Student: The target is a type II toxin-antitoxin system VapC family toxin from a Chloroflexota bacterium: MTAYIDSSAILAIEFREDGYQGVLDRIGEHEDIVASNLVEAEIRAATAREQRTFNQPLHSNITWIYTNRPLTNEFDRVLRVGYLRGADLWHVAVALYASPDPSQISFITLDTRQRNVARELGFQT

The starting nanobody, numbered sequentially along its chain, is: QVQLQESGGGLVQPGGSLRLSCAASGSNWGSAILGWYRQPPGKQREWVATITDEGRTGYADSVKGRFAISRDNAKNTVYLQMNDLKPEDTAVYYCNAFENWKFSWGQGTQVTVSS

Co-folded model of the target and the binder:
């Protein structure tokens, strides 16, 4: 129903990079695509580093999640399963914030470590 | 929103060929990633082929070497040439377009491969 998409998957689509077909397949199975507002910073940084331009508007048809409280409990849940560094941790924590029952949300990423942690938490991966 | 219509499906014997077409209306096709998917009887929809706005193609392993996707941007049309068809290729075939972080889907066309 709802899929959380992280920056690695977005970049694969935007840059037509390896793995983009898998991301397209996952998106096609969902009505709603959501992401953290951190994604814009990550995508802009990657675009600048690669000296590329966007082909599509970043904000089109992605619903942004804005948190209204600290995610201390979500961080604790994630880190009990496995280590993720800052931004990767944030994305999984925001997905938990969006739905405390991970079985109701798909987590779409091309980062293997992040995907393994999300799977252990019960997200559809 | 892109409106998509498939055509070209039908009944064909094993080893035969079909060419599917999918025409778009109502939007600019130019930056879209276009694809073909299929839903076999009683199974989930599965990816068949994709063509990017730059013309790069990708295929599912089950159809590599037998199917060819192409696009004609002047006609807002994507094609799927299907050769050496097998009973396992029996499915409803859907085209789609991915643009602006959203899919548009066609209604589907039935392909039946039966002796």
């Amino acid at each position: 129903m709802t899929a959380y998409i992280d920056s690695s998957a977005i970049l694969a689509i935007e840059f037509r990079e390896d793995g983009y077909q898998g991301v397209l397949d996952r998106i096609g199975e969902h009505e709603d695509i959501v992401a953290s507002n951190l994604v814009e910073a990550e995508i802009r940084a990657a675009t600048a580093r690669e000296q590329r331009t966007f082909n599509q508007p970043l904000h089109s048809n992605i619903t942004w999640i804005y948190t209204n409280r600290p995610l201390t409990n979500e961080f604790d849940r994630v880190l009990r399963v496995g280590y993720l560094r800052g931004a990767d941790l944030w994305h999984v924590a925001v997905a938990l914030y969006a739905s405390p029952d991970p079985s109701q949300i798909s987590f779409i990423t091309l980062d293997t470590r992040q995907r393994n942690v999300a799977r252990e938490l019960g997200f559809q991966t | 929103q892109v409106q998509l219509q498939e055509s070209g499906g039908g009944l064909v014997q094993p080893g035969g060929s079909l060419r599917l077409s999918c025409a778009a209306s109502g939007s600019n096709w130019g930056s879209a990633i276009l694809g073909w998917y299929r839903q076999p009887p009683g199974k989930q929809r599965e990816w068949v082929a994709t063509i990017t706005d730059e013309g790069r193609t990708g295929y599912a392993d089950s159809v590599k070497g037998r199917f060819a996707i192409s696009r004609d941007n002047a006609k807002n049309t994507v094609y799927l040439q299907m050769n050496d068809l097998k009973p396992e290729d029996t499915a409803v075939y859907y085209c789609n377009a991915f643009e602006n972080w959203k899919f548009s889907w066609g209604q589907g066309t039935q392909v039946t491969v039966s002796s």

Tutor: All structures and binding outcomes here are computed predictions that would need testing at the bench.

Student: The first step makes I33L, W101D and F103H in the binder. I33 touches target R16, Y20 and L24; W101 sits against target I5, I10, I13, I27 and I62; and F103 covers target L24, I27 and G28. Gain, loss, or no real change in binding?

Tutor: A large predicted loss, with no reliable bound arrangement. Placing a charged aspartate among isoleucines is a plausible cause, though the three effects cannot be separated.

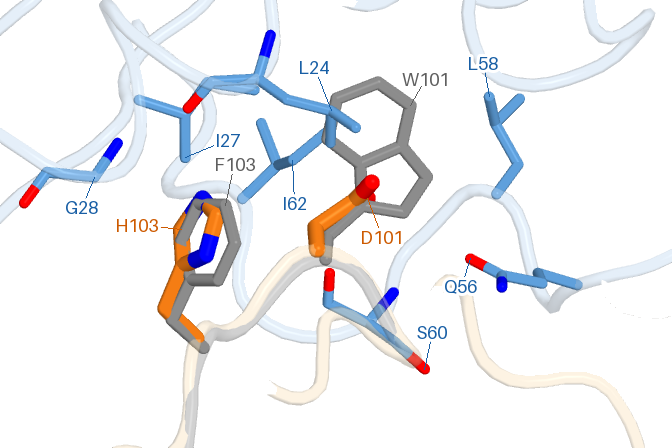
W101D and F103H are overlaid on the earlier pose near target L24, I27 and I62, with old side chains gray, new ones orange and target residues blue. The close-ups each come from a single predicted structure, whose polar contacts are dashed; the discussion ignores those that don't recur across predictions.

Student: Is I33D likely to hurt the interaction, given the binder isoleucine's contacts with target R16, Y20 and L24?

Tutor: No, predicted binding stays about the same, so I33 remains. The aspartate forms a salt bridge with target R16, hydrogen-bonds to Y20 and still touches L24. Binder Y37 shifts its contacts, and both it and binder W47 lose hydrogen bonds to target Q21, which may offset the gains.

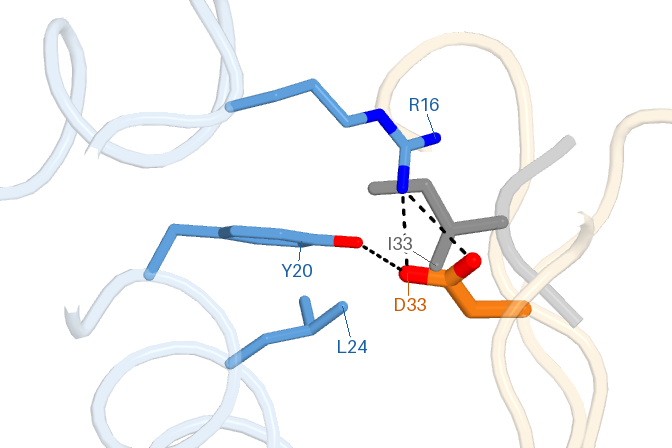
I33D is shown with target R16, Y20 and L24.

Student: F103N removes the binder ring lying on target L24, I27 and G28. Is binding increased, decreased, or unchanged?

Tutor: Essentially unchanged in the prediction, and the substitution is not kept. Asparagine only grazes target I27 and G28, suggesting that the ring contributes less than its contacts imply.

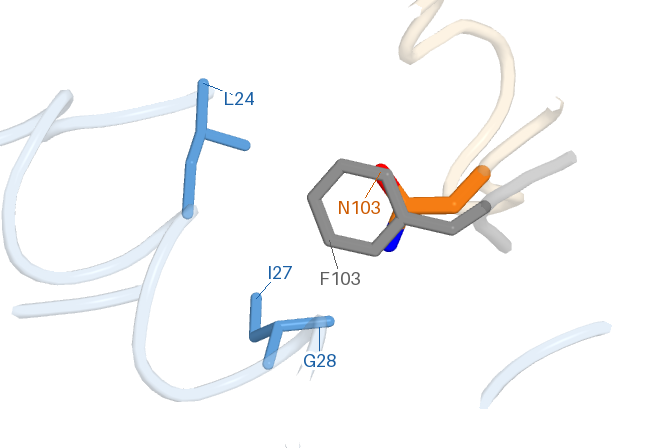
F103N is shown with target L24, I27 and G28.

Student: W101T shrinks the CDR3 residue that meets the target's isoleucine cluster. Would this variant outcompete the running best?

Tutor: No, it is predicted to lose by a wide margin, with no convincing placement on the target. This lone substitution shows how much binder position 101 matters. Threonine is probably too small to cover that hydrophobic surface.

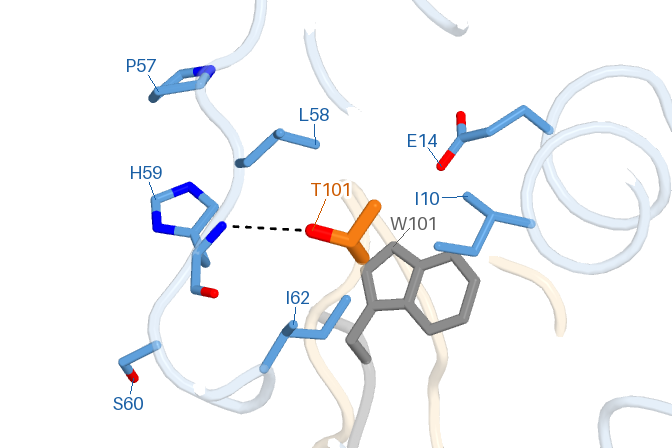
W101T is shown near target I10, E14, L58 and I62.

Student: Binder N100 makes backbone hydrogen bonds to target Q56 and N61, W101 meets the isoleucines, and F103 covers target L24, I27 and G28. With N100D, W101Y and F103S, would you call the binder stronger or weaker?

Tutor: Neither; it is predicted to be comparable, so the starting design stays. D100 keeps the bond to target N61, and S103 just brushes target G28. Y101 contacts most of the cluster and hydrogen-bonds to target E14, so tyrosine seems a workable replacement for tryptophan.

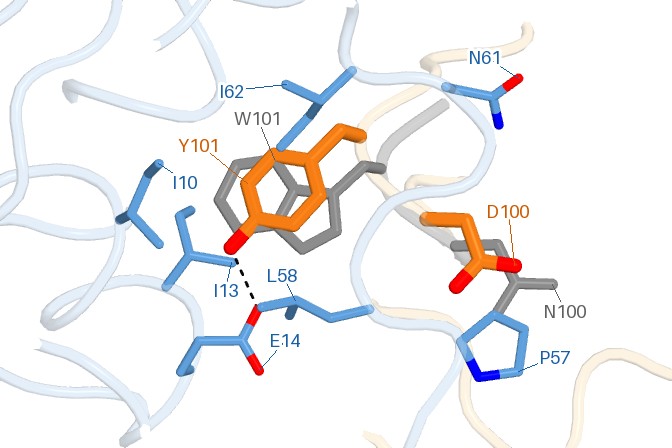
W101Y and N100D are shown with target I10, I13, E14, N61 and I62.

Student: Say F103Y adds a hydroxyl to the binder ring on target L24, I27 and G28. Gain, loss, or no real change?

Tutor: A predicted loss. Tyrosine retains those contacts and adds a hydrogen bond to the backbone of target L24, so the contacts do not explain the decline.

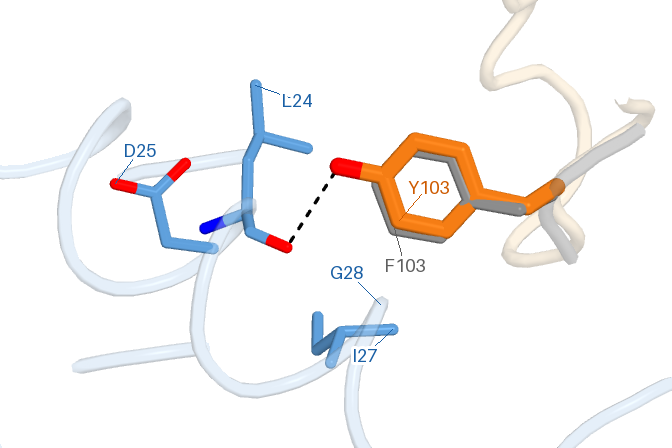
F103Y is shown beside target L24, D25, I27 and G28.

Student: Binder E99 has no stable partner, W101 occupies the isoleucine cluster, and K102 rests on target N61. Are E99D, W101D and K102G together likely to hurt?

Tutor: Yes, predicted binding suffers badly, and no dependable complex emerges. Aspartate at 101 is again suspect, although glycine could also loosen the binder's loop.

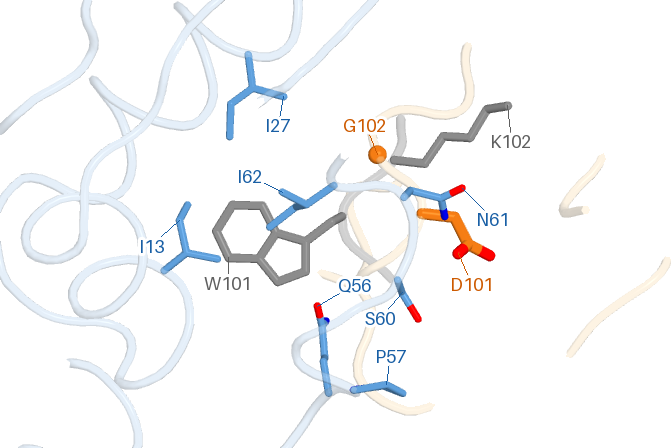
W101D and K102G are overlaid on the earlier pose near target I13, I27, N61 and I62.

Student: Binder I33 touches target R16, Y20 and L24. Binder D53 forms a salt bridge with that arginine, while binder R56 leans on it and bonds to its backbone. How would you classify the effect of I33L, D53W and R56K?

Tutor: Computed binding is greatly decreased. L33 keeps only target L24, W53 lies against target N55 and Q56, and K56 makes a backbone hydrogen bond to target R16. Other new contacts with target Q56 apparently cannot compensate for those lost around R16, Y20 and I5, but no single substitution can be blamed.

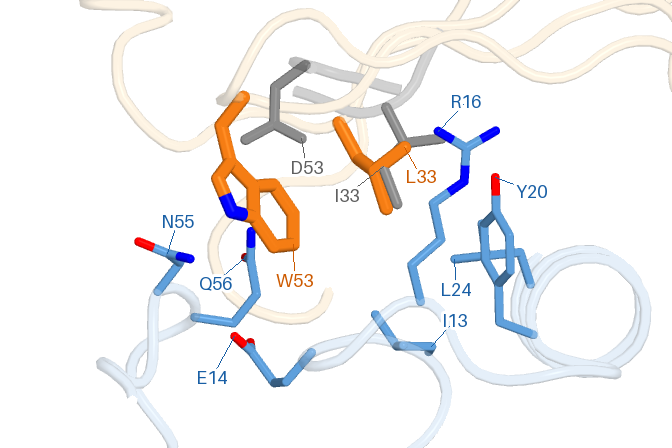
I33L and D53W are shown with target R16, Y20, L24, N55 and Q56.

Student: R56Y alone replaces the binder arginine that contacts target R16. Would it outcompete the running best?

Tutor: Plausibly not; they are predicted to be evenly matched, and R56 stays. Tyrosine finds no lasting contact, so the arginine's interactions look dispensable.

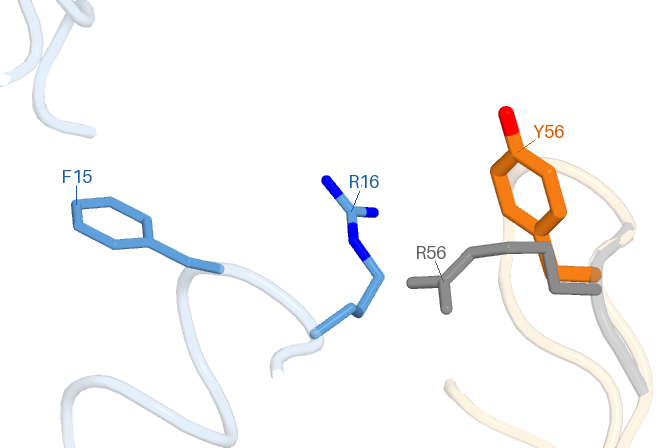
R56Y is shown near target F15 and R16.

Student: If F103M replaced the binder ring on target L24, I27 and G28, would the result be stronger or weaker?

Tutor: Stronger, by prediction, and it becomes the running best. Methionine lies against target L24 and G28. Its flexible, nonpolar chain may fit this helix surface more comfortably than a rigid ring.

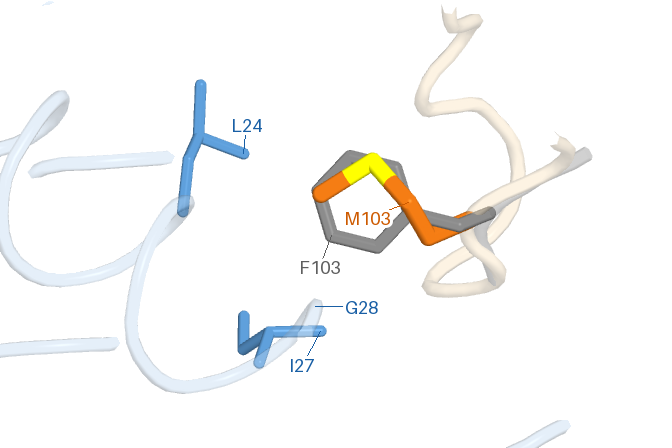
F103M is shown against target L24, I27 and G28.

Student: In that design, binder R56 bonds to the backbone of target R16, binder G58 has no regular partner, and W101 meets the isoleucines while hydrogen-bonding to target E14. Say we add R56H, G58L and W101Y. Gain, loss, or no real change?

Tutor: A predicted gain, and all three join M103 in the running best. H56 makes no stable contact, while binder L58 reaches target Y20, which binder I33 releases. Y101 keeps target I10, I13, I27, I62 and the E14 bond. The leucine's new hydrophobic contact may help, but its share is not isolated.

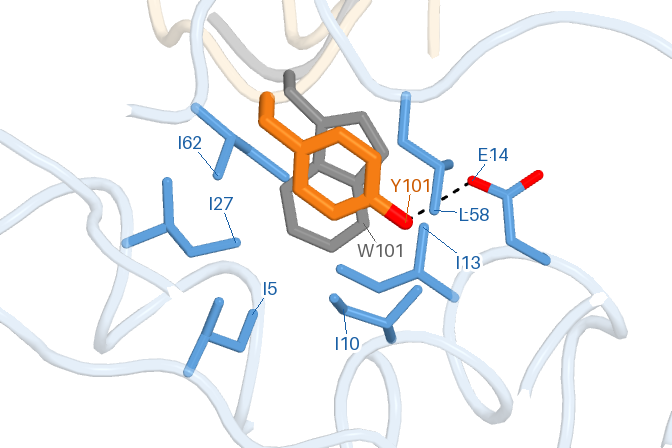
W101Y is shown among target I5, I10, I13, E14, I27 and I62.

Student: Binder I33 now touches target R16 and L24, E99 skims target N61, and Y101 covers the cluster. Are I33V, E99F and Y101R likely to hurt?

Tutor: Yes, severely, according to the prediction, which yields no trustworthy binding arrangement. Arginine probably suits the isoleucines poorly, though the other substitutions may contribute.

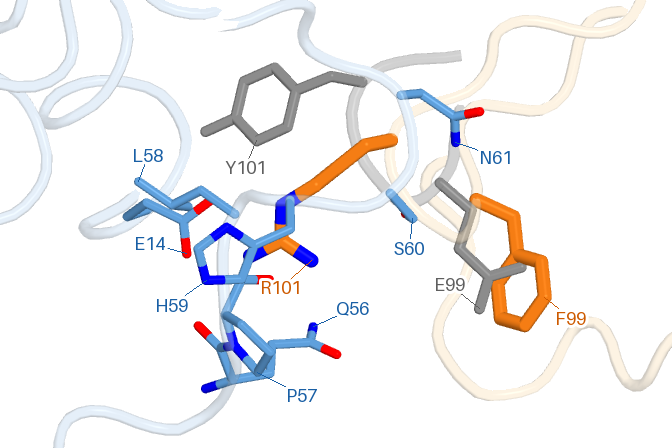
Y101R and E99F are overlaid on the earlier pose near target E14, L58 and N61.

Student: Y101H changes only the binder ring touching target I10, I13, I27, I62 and E14. Is binding increased, decreased, or unchanged?

Tutor: Sharply decreased, as modelled. Histidine still hydrogen-bonds to target E14 and touches target L58 and I62, but loses I10, I13 and I27. The hydrogen bond seems insufficient without broad hydrophobic coverage.

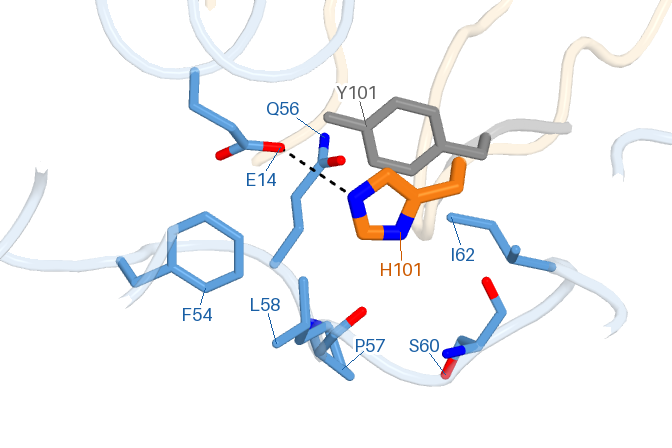
Y101H is shown with target E14, L58 and I62.

Student: Binder I33 contacts target R16 and L24, T52 grazes target R16 and Y20, and D53 pairs with that arginine. Would a variant with I33V, T52N and D53L outcompete the running best?

Tutor: No, it is expected to lose heavily. V33 hardly reaches target L24, N52 remains peripheral, and L53 has no steady partner. Losing both the salt bridge and the nearby packing probably leaves target R16 poorly held.

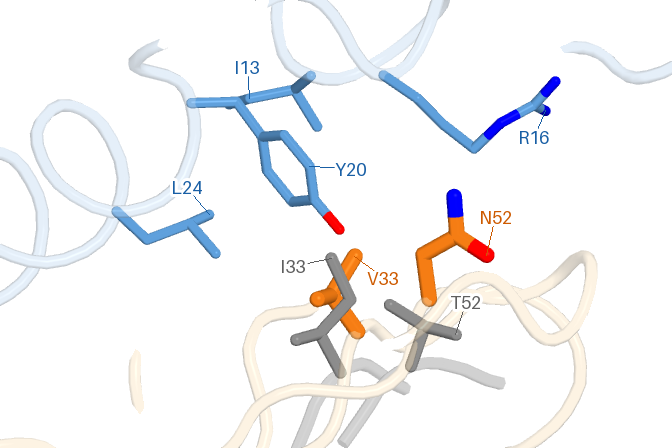
I33V and T52N are shown with target I13, R16, Y20 and L24.

Student: Binder W29, in CDR1, has no persistent contact with the target. Would W29F make a stronger or weaker binder?

Tutor: Neither; predicted binding is comparable, and W29 stays. Phenylalanine also remains off the interface, which likely explains the indifference.

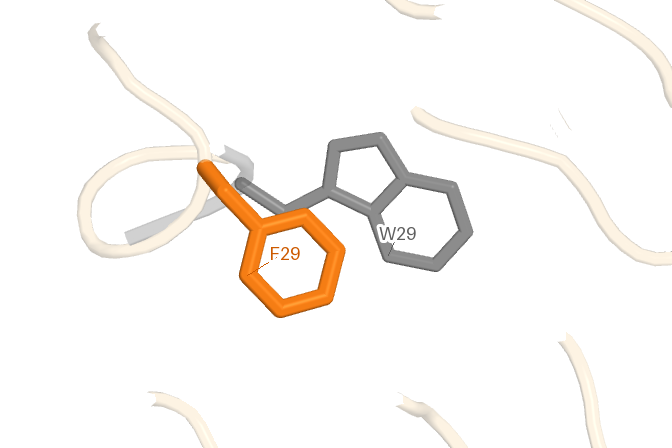
W29F is shown with no target residue close enough to draw.

Student: Binder D53 pairs with target R16, F98 rests on target I13, L24 and I27, and Y101 covers the cluster. Say we introduce D53P, F98W and Y101R. Gain, loss, or no real change?

Tutor: No real change is predicted, and the variant is not kept, but it sits differently on the target. P53 meets target P57, W98 meets target I27, I33, L58 and N61, and R101 meets target N61, I62 and T63. Both W98 and R101 make backbone hydrogen bonds to target N61. The rearrangement may be why arginine is tolerated here, so this says little about its fit in the original orientation.

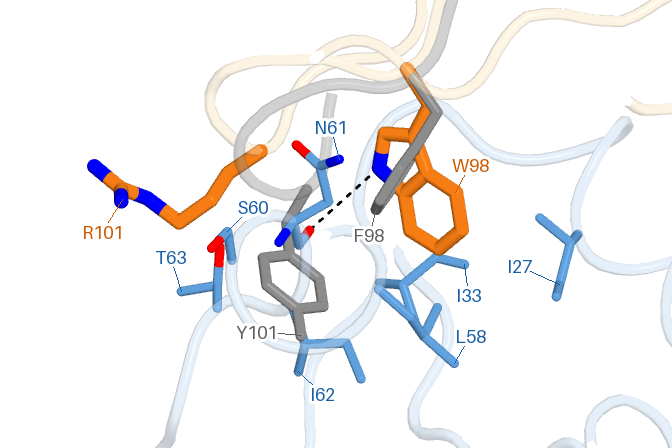
Y101R and F98W are shown near target I27, I33, L58, N61 and I62, with the old binder overlaid on the new pose.

Student: Is D53Y alone likely to hurt, given the binder aspartate's salt bridge to target R16?

Tutor: Yes, predicted binding weakens. Tyrosine makes only glancing contact with target R16. Binder E54 takes up a salt bridge with that arginine and binder T52 settles against it, apparently without fully replacing the aspartate.

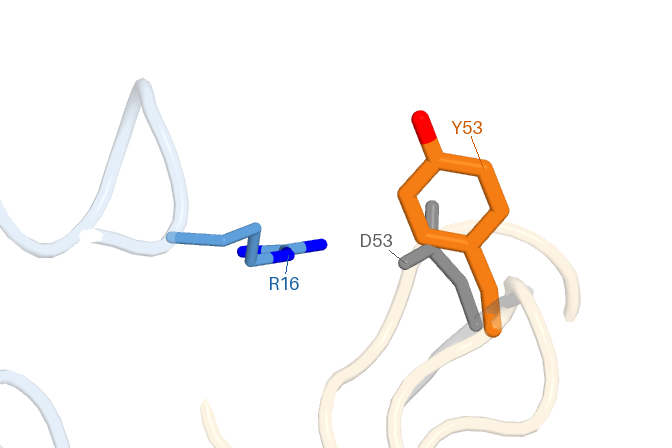
D53Y is shown beside target R16.

Student: Binder T50 hydrogen-bonds to target Q21, E99 skims target N61, and M103 lies on target L24 and G28. How would you classify the effect of T50V, E99V and M103G?

Tutor: Computed binding is greatly decreased, with no well-defined complex. Valine lacks threonine's hydroxyl, and glycine removes the methionine side chain while adding flexibility. Either could matter, as could the substitution at 99.

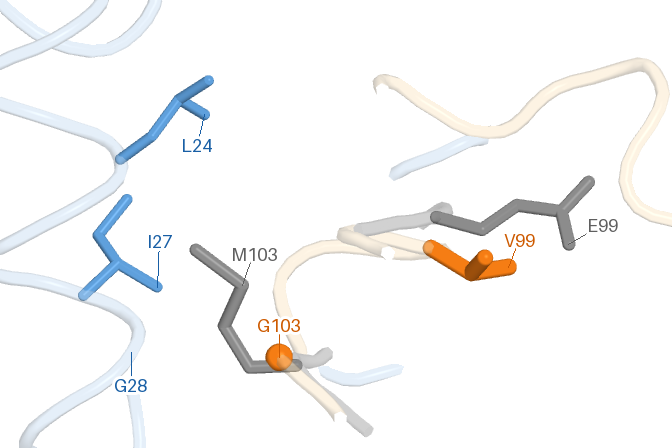
M103G and E99V are shown with target L24, I27 and G28.

Student: E99Y replaces the binder glutamate that only brushes target N61. Would this variant outcompete the running best?

Tutor: Plausibly not; the prediction has them about level, so E99 stays. Tyrosine is just as peripheral, and a new hydrogen bond from binder N100 to target S60 brings no evident benefit.

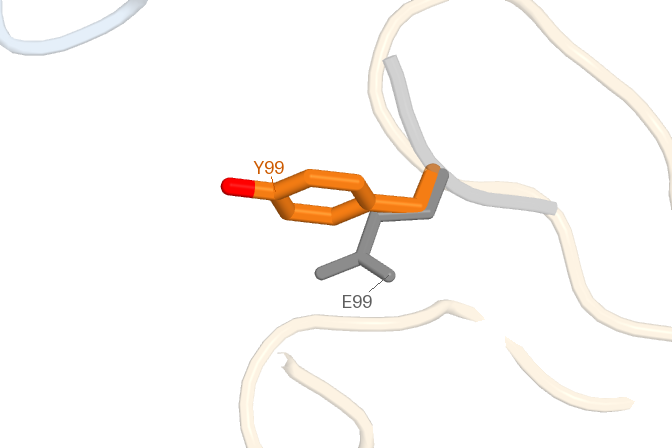
E99Y is shown with no target residue near enough to draw.

Student: Which design is best overall?

Tutor: The one carrying F103M from step ten and R56H, G58L and W101Y from step eleven. It is predicted to bind far better than the start, with a confidently modelled interface: QVQLQESGGGLVQPGGSLRLSCAASGSNWGSAILGWYRQPPGKQREWVATITDEGHTLYADSVKGRFAISRDNAKNTVYLQMNDLKPEDTAVYYCNAFENYKMSWGQGTQVTVSS

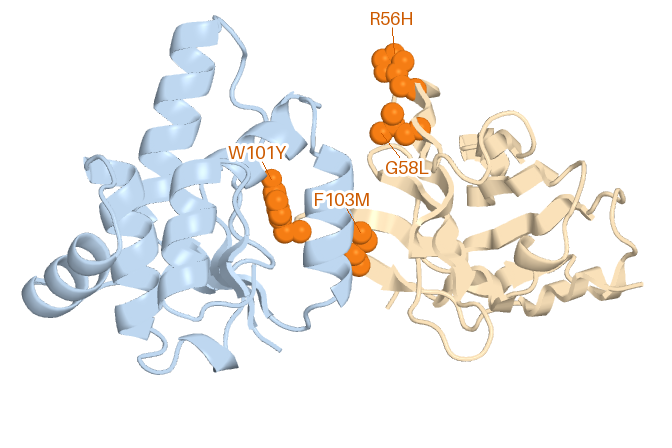
The final complex shows the target in pale blue, the binder in pale orange and the substituted side chains as orange spheres.

Student: What does this target want from a binder?

Tutor: The predictions favor a large aromatic residue, tyrosine or tryptophan, at binder position 101, covering target I10, I13, I27 and I62 and able to hydrogen-bond to E14. Binder F98 and I33 extend the nonpolar contact over target L24, with methionine the preferred residue tried at 103. The best design also places binder L58 against target Y20.

Around that core, they favor binder D53 paired with target R16. The best design retains hydrogen bonds from binder Y37, W47 and T50 to target Q21, from Y37 to target D25, and from the binder's N100 backbone to target N61, though none is tested in isolation.

Binder positions 29, 56 and 99 appear tolerant. In this orientation, the predictions argue against small or charged residues or histidine at 101, against tyrosine at 103, and against giving up the aspartate at 53.